Designing a minibinder for archaeal ribosomal protein eL30

How can a small helical protein cover exposed nonpolar groups and loop backbone while accommodating charges of both signs nearby? This site on eL30, a protein of the archaeal large ribosomal subunit, poses that problem to an 83-residue binder. All structures and outcomes here are computed, so every binding effect is a prediction, not a measurement.

Target sequence: MNINKAIRVAIDTGKVYMGSEETLNALINRKIKLAIVADNCLADKKADLKKFANLNKIHIFEFKGTSMELGAICGRPHVVAMLGIVESGDSDIFELGRRKE

Starting binder: SFAEEYERSLEVFLRYAKEGSDEIDEGFLRRAAEGFEEVLRKDPSAIEAARRMIERLKRSDSEMVRYFGRAFERILRRLERER

Folding the sequences together gives this model.
Amino acid sequence: MNINKAIRVAIDTGKVYMGSEETLNALINRKIKLAIVADNCLADKKADLKKFANLNKIHIFEFKGTSMELGAICGRPHVVAMLGIVESGDSDIFELGRRKE
Amino acid sequence: SFAEEYERSLEVFLRYAKEGSDEIDEGFLRRAAEGFEEVLRKDPSAIEAARRMIERLKRSDSEMVRYFGRAFERILRRLERER
């Protein structure tokens, strides 16, 4: 699986929240099925993500890269620390939730 | 400073766009333009750094990078007229 392509296809053809505030809010409201977090996400935000994801039984995929790199994958020329996946669209992104890595 | 951090974000973005250029489509371009505009609306202090970066992009050896430079320039000029 090409993880970078899966993320882009999900954004283009599915429904995805971009950013820490948007993702955490959507997670609290039980709107997302998969969370993706950048390696350098701030510790207090990552702790909140883990807390609410565990409560809602949502898998967190740890993206191997910085928020600058994750932003670039999303087509955004700025940092993106988290993504909240609602609908996969044409992507196979939800396979990340079925794998342990 | 914010301007320096934003410049680094743009460099990472452009490196990624160049390396994955066969996967770049109109959706990607639209999202890039939206993100660029969003940053400048939220923090106008980045405008001068963005202008300098745009001039560098327009002189790149890469046609893809020059294309992004011109697209971002159109956005910057529109934002400056609105202010």
């Amino acid at each position: 699986m090409n993880i970078n392509k899966a993320i882009r296809v999900a954004i283009d053809t599915g429904k995805v929240y971009m950013g820490s505030e948007e993702t955490l809010n959507a997670l609290i409201n039980r709107k997302i099925k998969l969370a993706i977090v950048a390696d350098n996400c701030l510790a207090d935000k990552k702790a909140d993500l883990k807390k609410f994801a565990n409560l809602n039984k949502i898998h967190i995929f740890e993206f191997k890269g910085t928020s600058m790199e994750l932003g670039a994958i999303c087509g955004r020329p700025h940092v993106v620390a988290m993504l909240g996946i609602v609908e996969s669209g044409d992507s196979d992104i939800f396979e990340l939730g079925r794998r342990k890595e | 400073s914010f301007a320096e951090e934003y410049e680094r974000s743009l460099e990472v973005f452009l490196r990624y766009a160049k390396e994955g250029s066969d996967e770049i489509d109109e959706g990607f371009l639209r999202r890039a333009a939206e993100g660029f505009e969003e940053v400048l609306r939220k923090d106008p202090s980045a405008i001068e750094a963005a202008r300098r970066m745009i001039e560098r992009l327009k002189r790149s050896d890469s046609e893809m990078v020059r294309y992004f430079g011109r697209a971002f320039e159109r956005i910057l000029r529109r934002l400056e007229r609105e202010r």

Each trial changes the best binder so far, called the template.

1. Problem: Binder Gly20, with no steady target contact, changes to Asn, and loop residue Asp25, near target Asp12, to Ser. Should we expect worse binding than the template's? Solution: No, predicted binding is far better, and both changes carry forward. Ser25 hydrogen-bonds to target Asp12, and binder Tyr16 to target Arg8, while Asn20 makes no lasting contact. Replacing repulsion between carboxylates with a hydrogen bond probably helps, though neither change is tested alone.

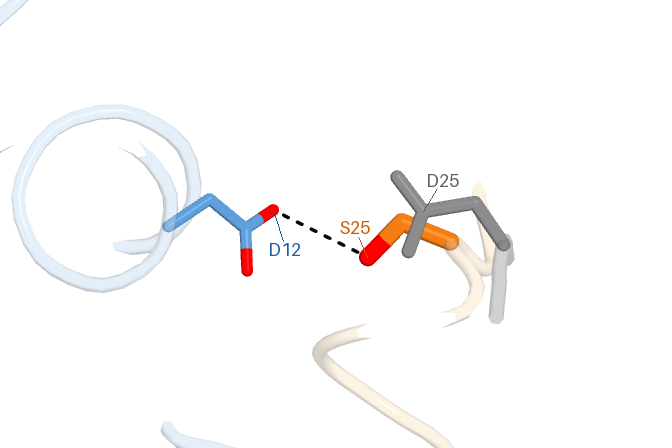
Asp25 to Ser beside target Asp12, with the old side chain gray, the new orange and the target blue. These views use one predicted model apiece and draw its polar contacts as dashes; the text goes by what most predictions agree on, which may be fewer bonds.

2. Problem: Binder Tyr16, in helix 1, hydrogen-bonds to target Arg8 and rests against Ala72 and Ile73. Would Tyr16 to Leu be predicted to bind less well? Solution: Yes, far less well, and the template stays. Leu16 touches target Glu69 and Ala72, giving up Arg8 and Ile73, while binder Ser9 leaves target His78. Leucine's shape may fit this patch poorly.

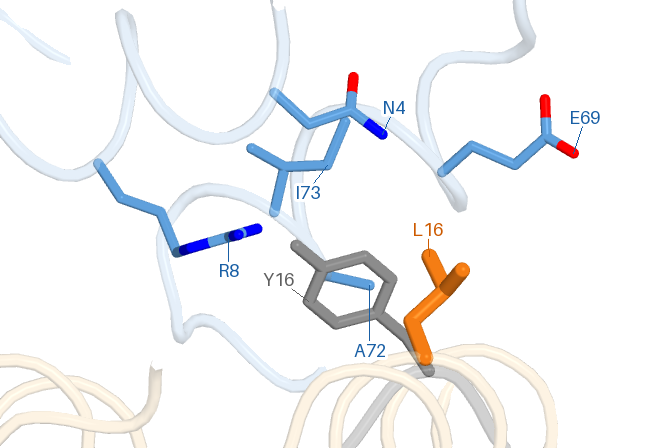
Tyr16 to Leu, with target Arg8, Glu69, Ala72 and Ile73.

3. Problem: Binder Phe36, in helix 2, only grazes target Pro77. How does Phe36 to Leu rate? Solution: Very harmful to predicted binding, so it is dropped. Leu36 still grazes that proline, but binder Ser25 loses its hydrogen bond to target Asp12. The local contacts do not explain the loss; the ring may support the binder's fold.

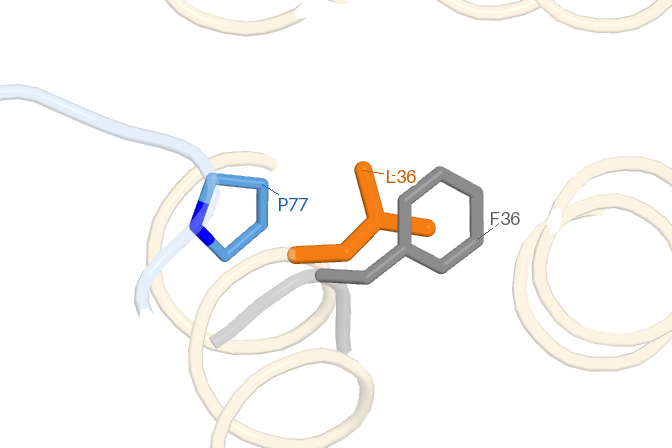
Phe36 to Leu, with target Pro77.

4. Problem: Binder Ser9, against target His78, changes to Glu, and Ala32, whose backbone hydrogen-bonds to that of target Gly75, to Leu. Should we expect worse binding? Solution: Yes, far worse in the prediction, and neither is kept. The binder has no reliable modelled placement. Either larger side chain could obstruct a close approach to the target loop.

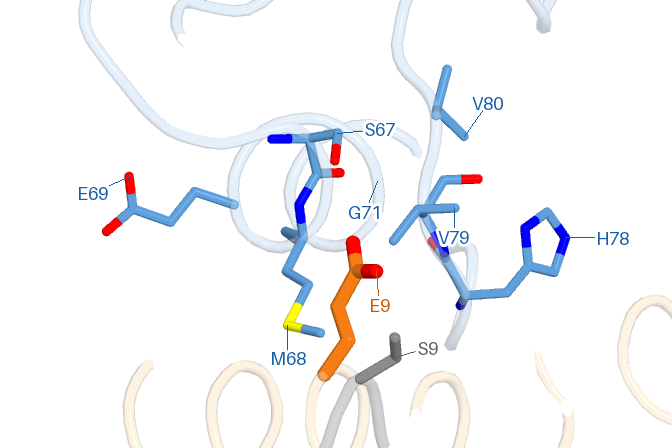
Ser9 to Glu laid onto the template's pose, with target Met68, His78 and Val79.

5. Problem: Binder Tyr16 contacts target Arg8, Ala72 and Ile73, while binder Ala32 meets target Gly75. Would Tyr16 to Phe with Ala32 to Met be expected to bind less well? Solution: Yes, predicted binding falls sharply, and the template stands. The arrangement of the complex is uncertain. The missing hydroxyl, the added bulk at position 32, or both could be responsible.

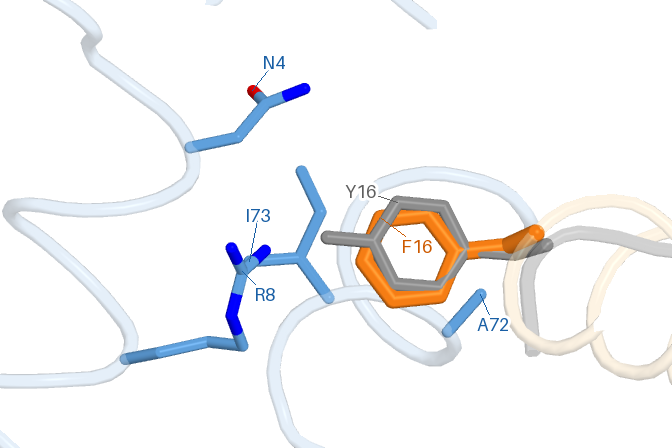
Tyr16 to Phe, with target Arg8, Ala72 and Ile73.

6. Problem: Binder Glu5 brushes target Met68 and Val79, and binder Ser25 hydrogen-bonds to target Asp12. How does Glu5 to Arg with Ser25 to Thr rate? Solution: Most likely neutral for predicted binding, and neither is adopted. Arg5 brushes only Met68, Thr25 retains the hydrogen bond, and binder Leu10 gains contact with target Pro77. Either hydroxyl side chain seems to suit position 25.

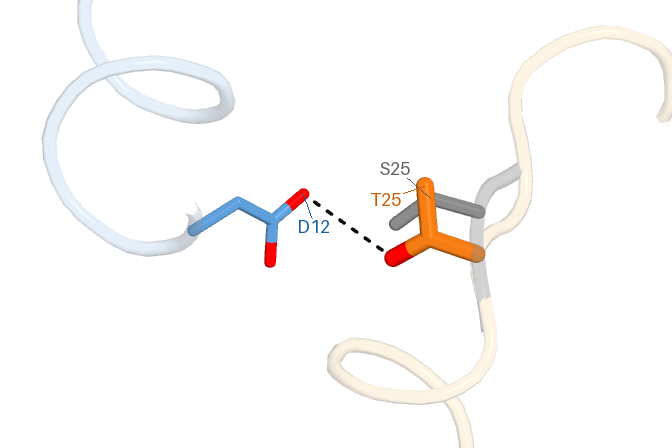
Ser25 to Thr, with target Asp12.

7. Problem: In helix 1, binder Arg8, against target Met68, changes to Lys, and binder Ser9, against target His78, to Gly. Should we expect worse binding? Solution: Yes, the prediction is far worse, and both are discarded. No dependable docking emerges. Glycine may destabilize the helix, or lysine may cover the methionine less well.

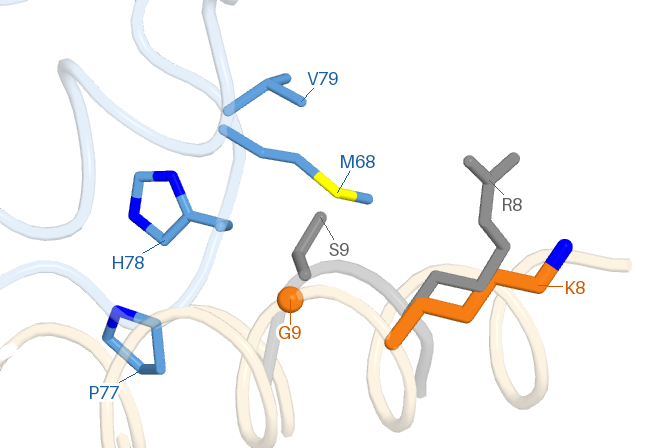
Ser9 to Gly and Arg8 to Lys, with target Met68 and His78.

8. Problem: Binder Phe13, in helix 1, lies against target Ala72, Gly75, Arg76 and Pro77. Would Phe13 to Asp be predicted to bind less well? Solution: Yes, far less well, so Phe13 stays. The variant cannot be placed with confidence. A short carboxylate probably cannot fill the ring's space and is costly to remove from water.

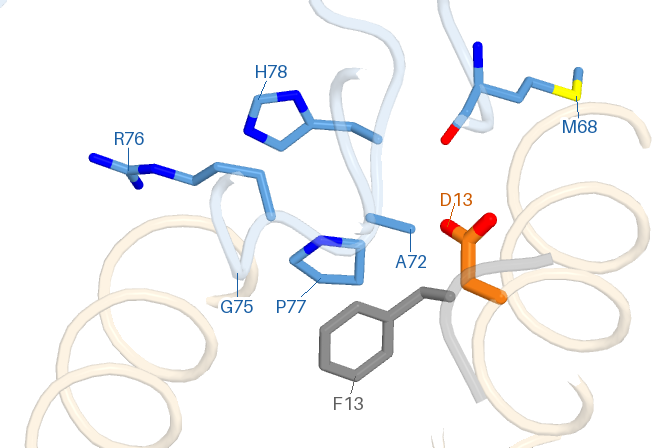
Phe13 to Asp laid onto the template's pose, with target Ala72, Gly75, Arg76 and Pro77.

9. Problem: Binder Leu29, in helix 2, has no sustained target contact. How does Leu29 to Lys rate? Solution: Highly beneficial to predicted binding, and it joins the template. Lys29 also makes no sustained contact, so the interface does not explain the gain. An effect on the binder's own conformation is possible.

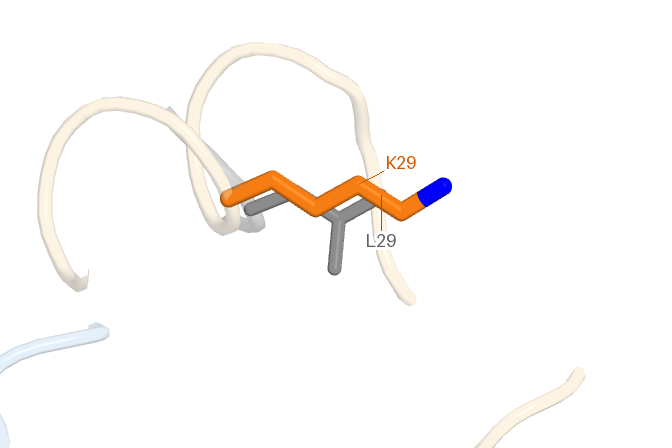
Leu29 to Lys, with no target residue close enough to draw.

10. Problem: Binder Tyr16, touching target Arg8, Ala72 and Ile73, changes to Val, and binder Phe28, against target Arg8 and Gly75, to Glu. Should we expect worse binding? Solution: Yes, far worse by prediction, and the template stays. Val16 keeps the Ala72 and Ile73 contacts. Glu28 forms a salt bridge with target Arg8, but binder Glu23 loses its own, and binder Ser25 releases target Asp12. The new charge pair may not repay the lost aromatic packing, though the two changes are not separated.

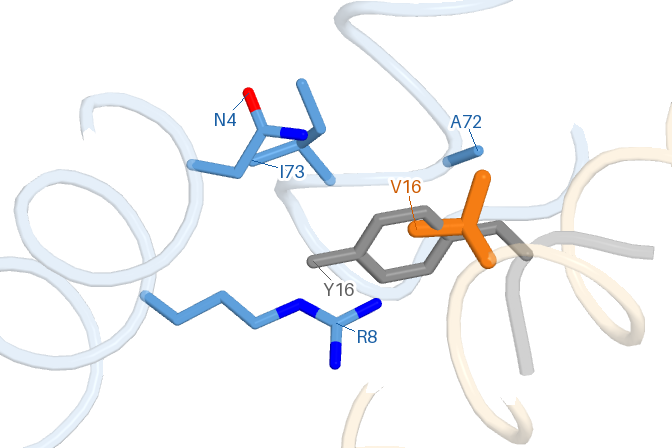
Tyr16 to Val, with target Arg8, Ala72 and Ile73.

11. Problem: Binder Gly35, in helix 2, skims target Arg76, Pro77 and His78. Would Gly35 to Ser be expected to bind less well? Solution: Yes, predicted binding is much weaker, so glycine remains. Ser35 meets target Pro77 and hydrogen-bonds to His78, but target Arg76 loses its packing with binder Phe13 and its backbone hydrogen bond with binder Arg31. Even a small side chain may disturb how the helix sits against the loop.

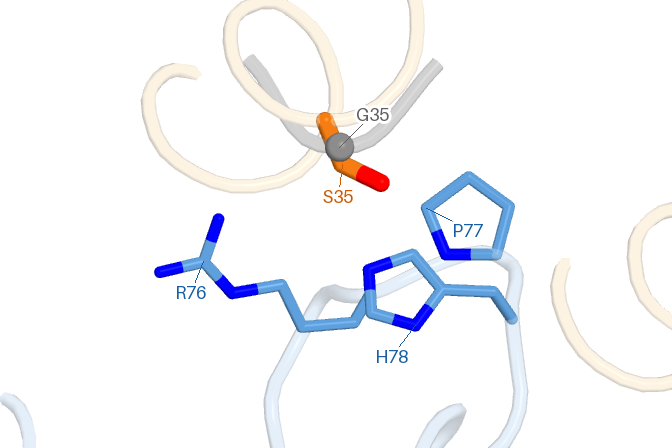
Gly35 to Ser, with target Arg76, Pro77 and His78.

12. Problem: Binder Phe13 covers target Ala72 and the loop from Gly75 to Pro77. How does Phe13 to His rate? Solution: Very harmful to predicted binding, and it is set aside. The modelled placement is unreliable. Histidine is aromatic but smaller and more polar, suggesting, as aspartate does, that this spot favors a large nonpolar group.

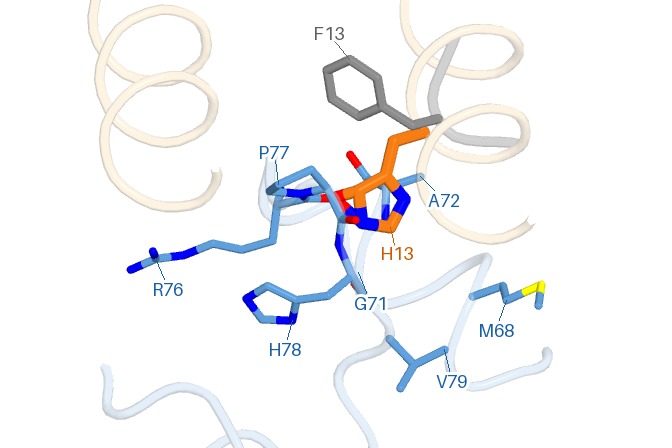
Phe13 to His, with target Ala72, Arg76 and Pro77.

13. Problem: Binder Leu10, against target Pro77, changes to Val, and binder Leu57, in helix 3 without steady target contact, to Ala. Should we expect worse binding? Solution: No, predicted binding is better, and both enter the template. Val10 only grazes the proline, and Ala57 gains no contact. The contacts leave the improvement unexplained, and neither change can be credited alone.

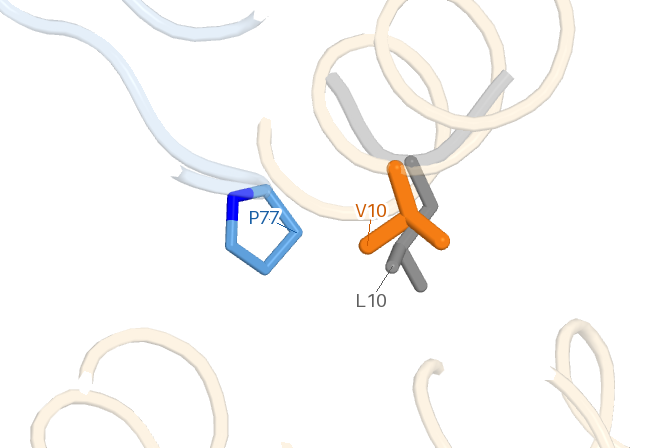
Leu10 to Val, with target Pro77.

14. Problem: Binder Phe28, in helix 2, rests on target Arg8 and Gly75. Would Phe28 to Trp be predicted to bind less well? Solution: No, about as well, and the template is unchanged. Trp28 keeps those contacts and hydrogen-bonds to the backbone of target Ala72 and Ile73. Lost packing may offset this, between binder Phe13 and target Ala72 and between binder Glu23 and target Arg8.

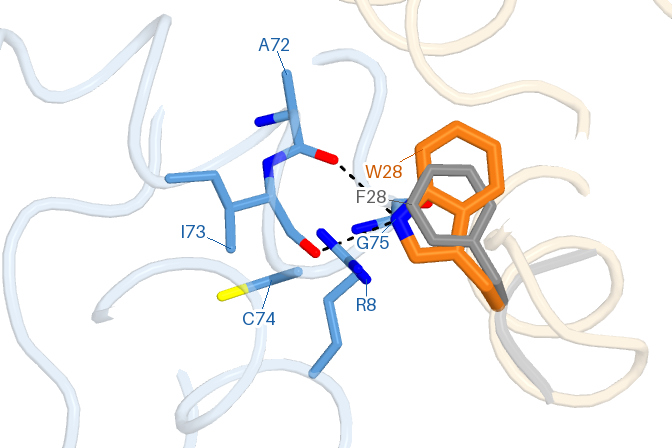
Phe28 to Trp, with target Arg8, Ala72, Ile73 and Gly75.

15. Problem: Binder Tyr16 contacts target Arg8, Ala72 and Ile73, while binder loop residue Asp43 has no steady target partner. How does Tyr16 to Val with Asp43 to Glu rate? Solution: Most likely neutral for predicted binding, and neither carries forward. Val16 retains target Ala72 and Ile73, Glu43 finds no partner, and binder Asn20 now hydrogen-bonds to target Arg8. Keeping Ile73 and replacing the hydrogen bond may explain why this variant fares better than the leucine one. It also casts suspicion on Phe28 to Glu in trial 10, although the backgrounds differ.

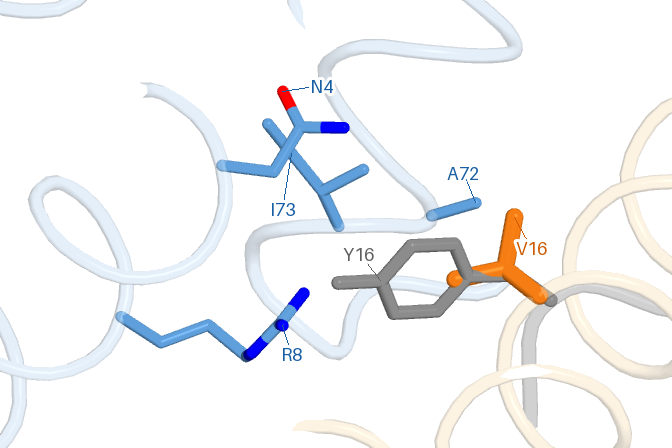
Tyr16 to Val, with target Asn4, Arg8, Ala72 and Ile73.

16. Problem: Binder Gly35, skimming target Arg76 through His78, changes to Tyr, and binder Val39, against target His78, to His. Should we expect worse binding? Solution: Yes, far worse by prediction, and neither is kept. Tyr35 reaches target Met18, Gly75 and Arg76, and His39 still touches target His78. Binder Arg31, however, loses target Met18 and its backbone hydrogen bond with Arg76. Crowding at position 35 is again plausible, though His39 may contribute.

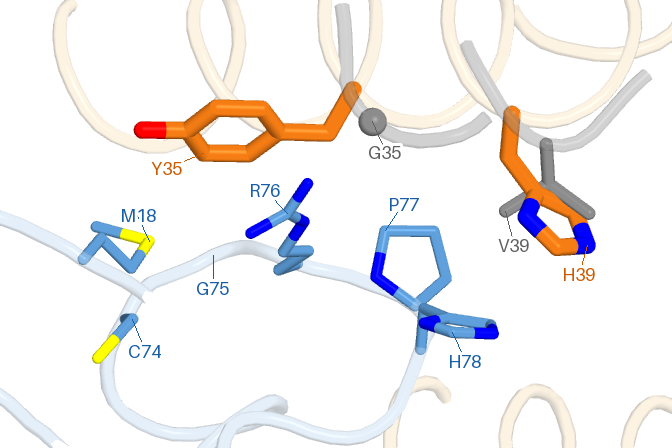
Gly35 to Tyr and Val39 to His, with target Met18, Gly75, Arg76 and His78.

The best design comes from trial 13 and is predicted to bind far better than the start. It combines Gly20 to Asn, Asp25 to Ser, Leu29 to Lys, Leu10 to Val and Leu57 to Ala.

Final binder: SFAEEYERSVEVFLRYAKENSDEISEGFKRRAAEGFEEVLRKDPSAIEAARRMIERAKRSDSEMVRYFGRAFERILRRLERER

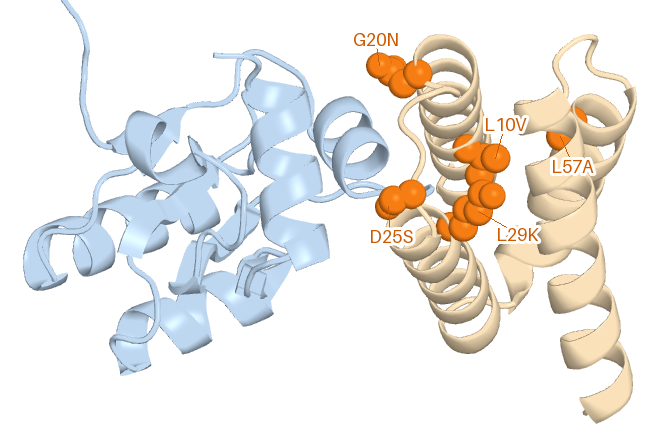
The final complex, with the target pale blue, the binder pale orange and side chains that differ from the start as orange spheres.

The predictions favor a binder that fits closely around the target loop from Gly75 to His78. Binder Phe13 supplies a nonpolar ring, while small residues at 32 and 35 appear to let helix 2 approach for backbone hydrogen bonds. Position 28 accepts Phe or Trp, and position 16 favors packing against target Ala72 and Ile73, from Tyr or, in one setting, Val. Binder Arg8 and Val12 cover target Met68, and binder Ser9 and Val39 meet target His78.

Around this center, the favored design matches charges: binder Glu23, Arg31 and Glu34 pair with target Arg8, Asp12 and Arg76, respectively, and a hydroxyl at position 25 suits target Asp12. Binder Lys29 and Phe36 are favored despite little or no direct contact. The predictions argue against polar residues at 13, leucine at 16 or 36 and added side chains at 35, and more tentatively against bulk at 32 or acids at 25 and 28.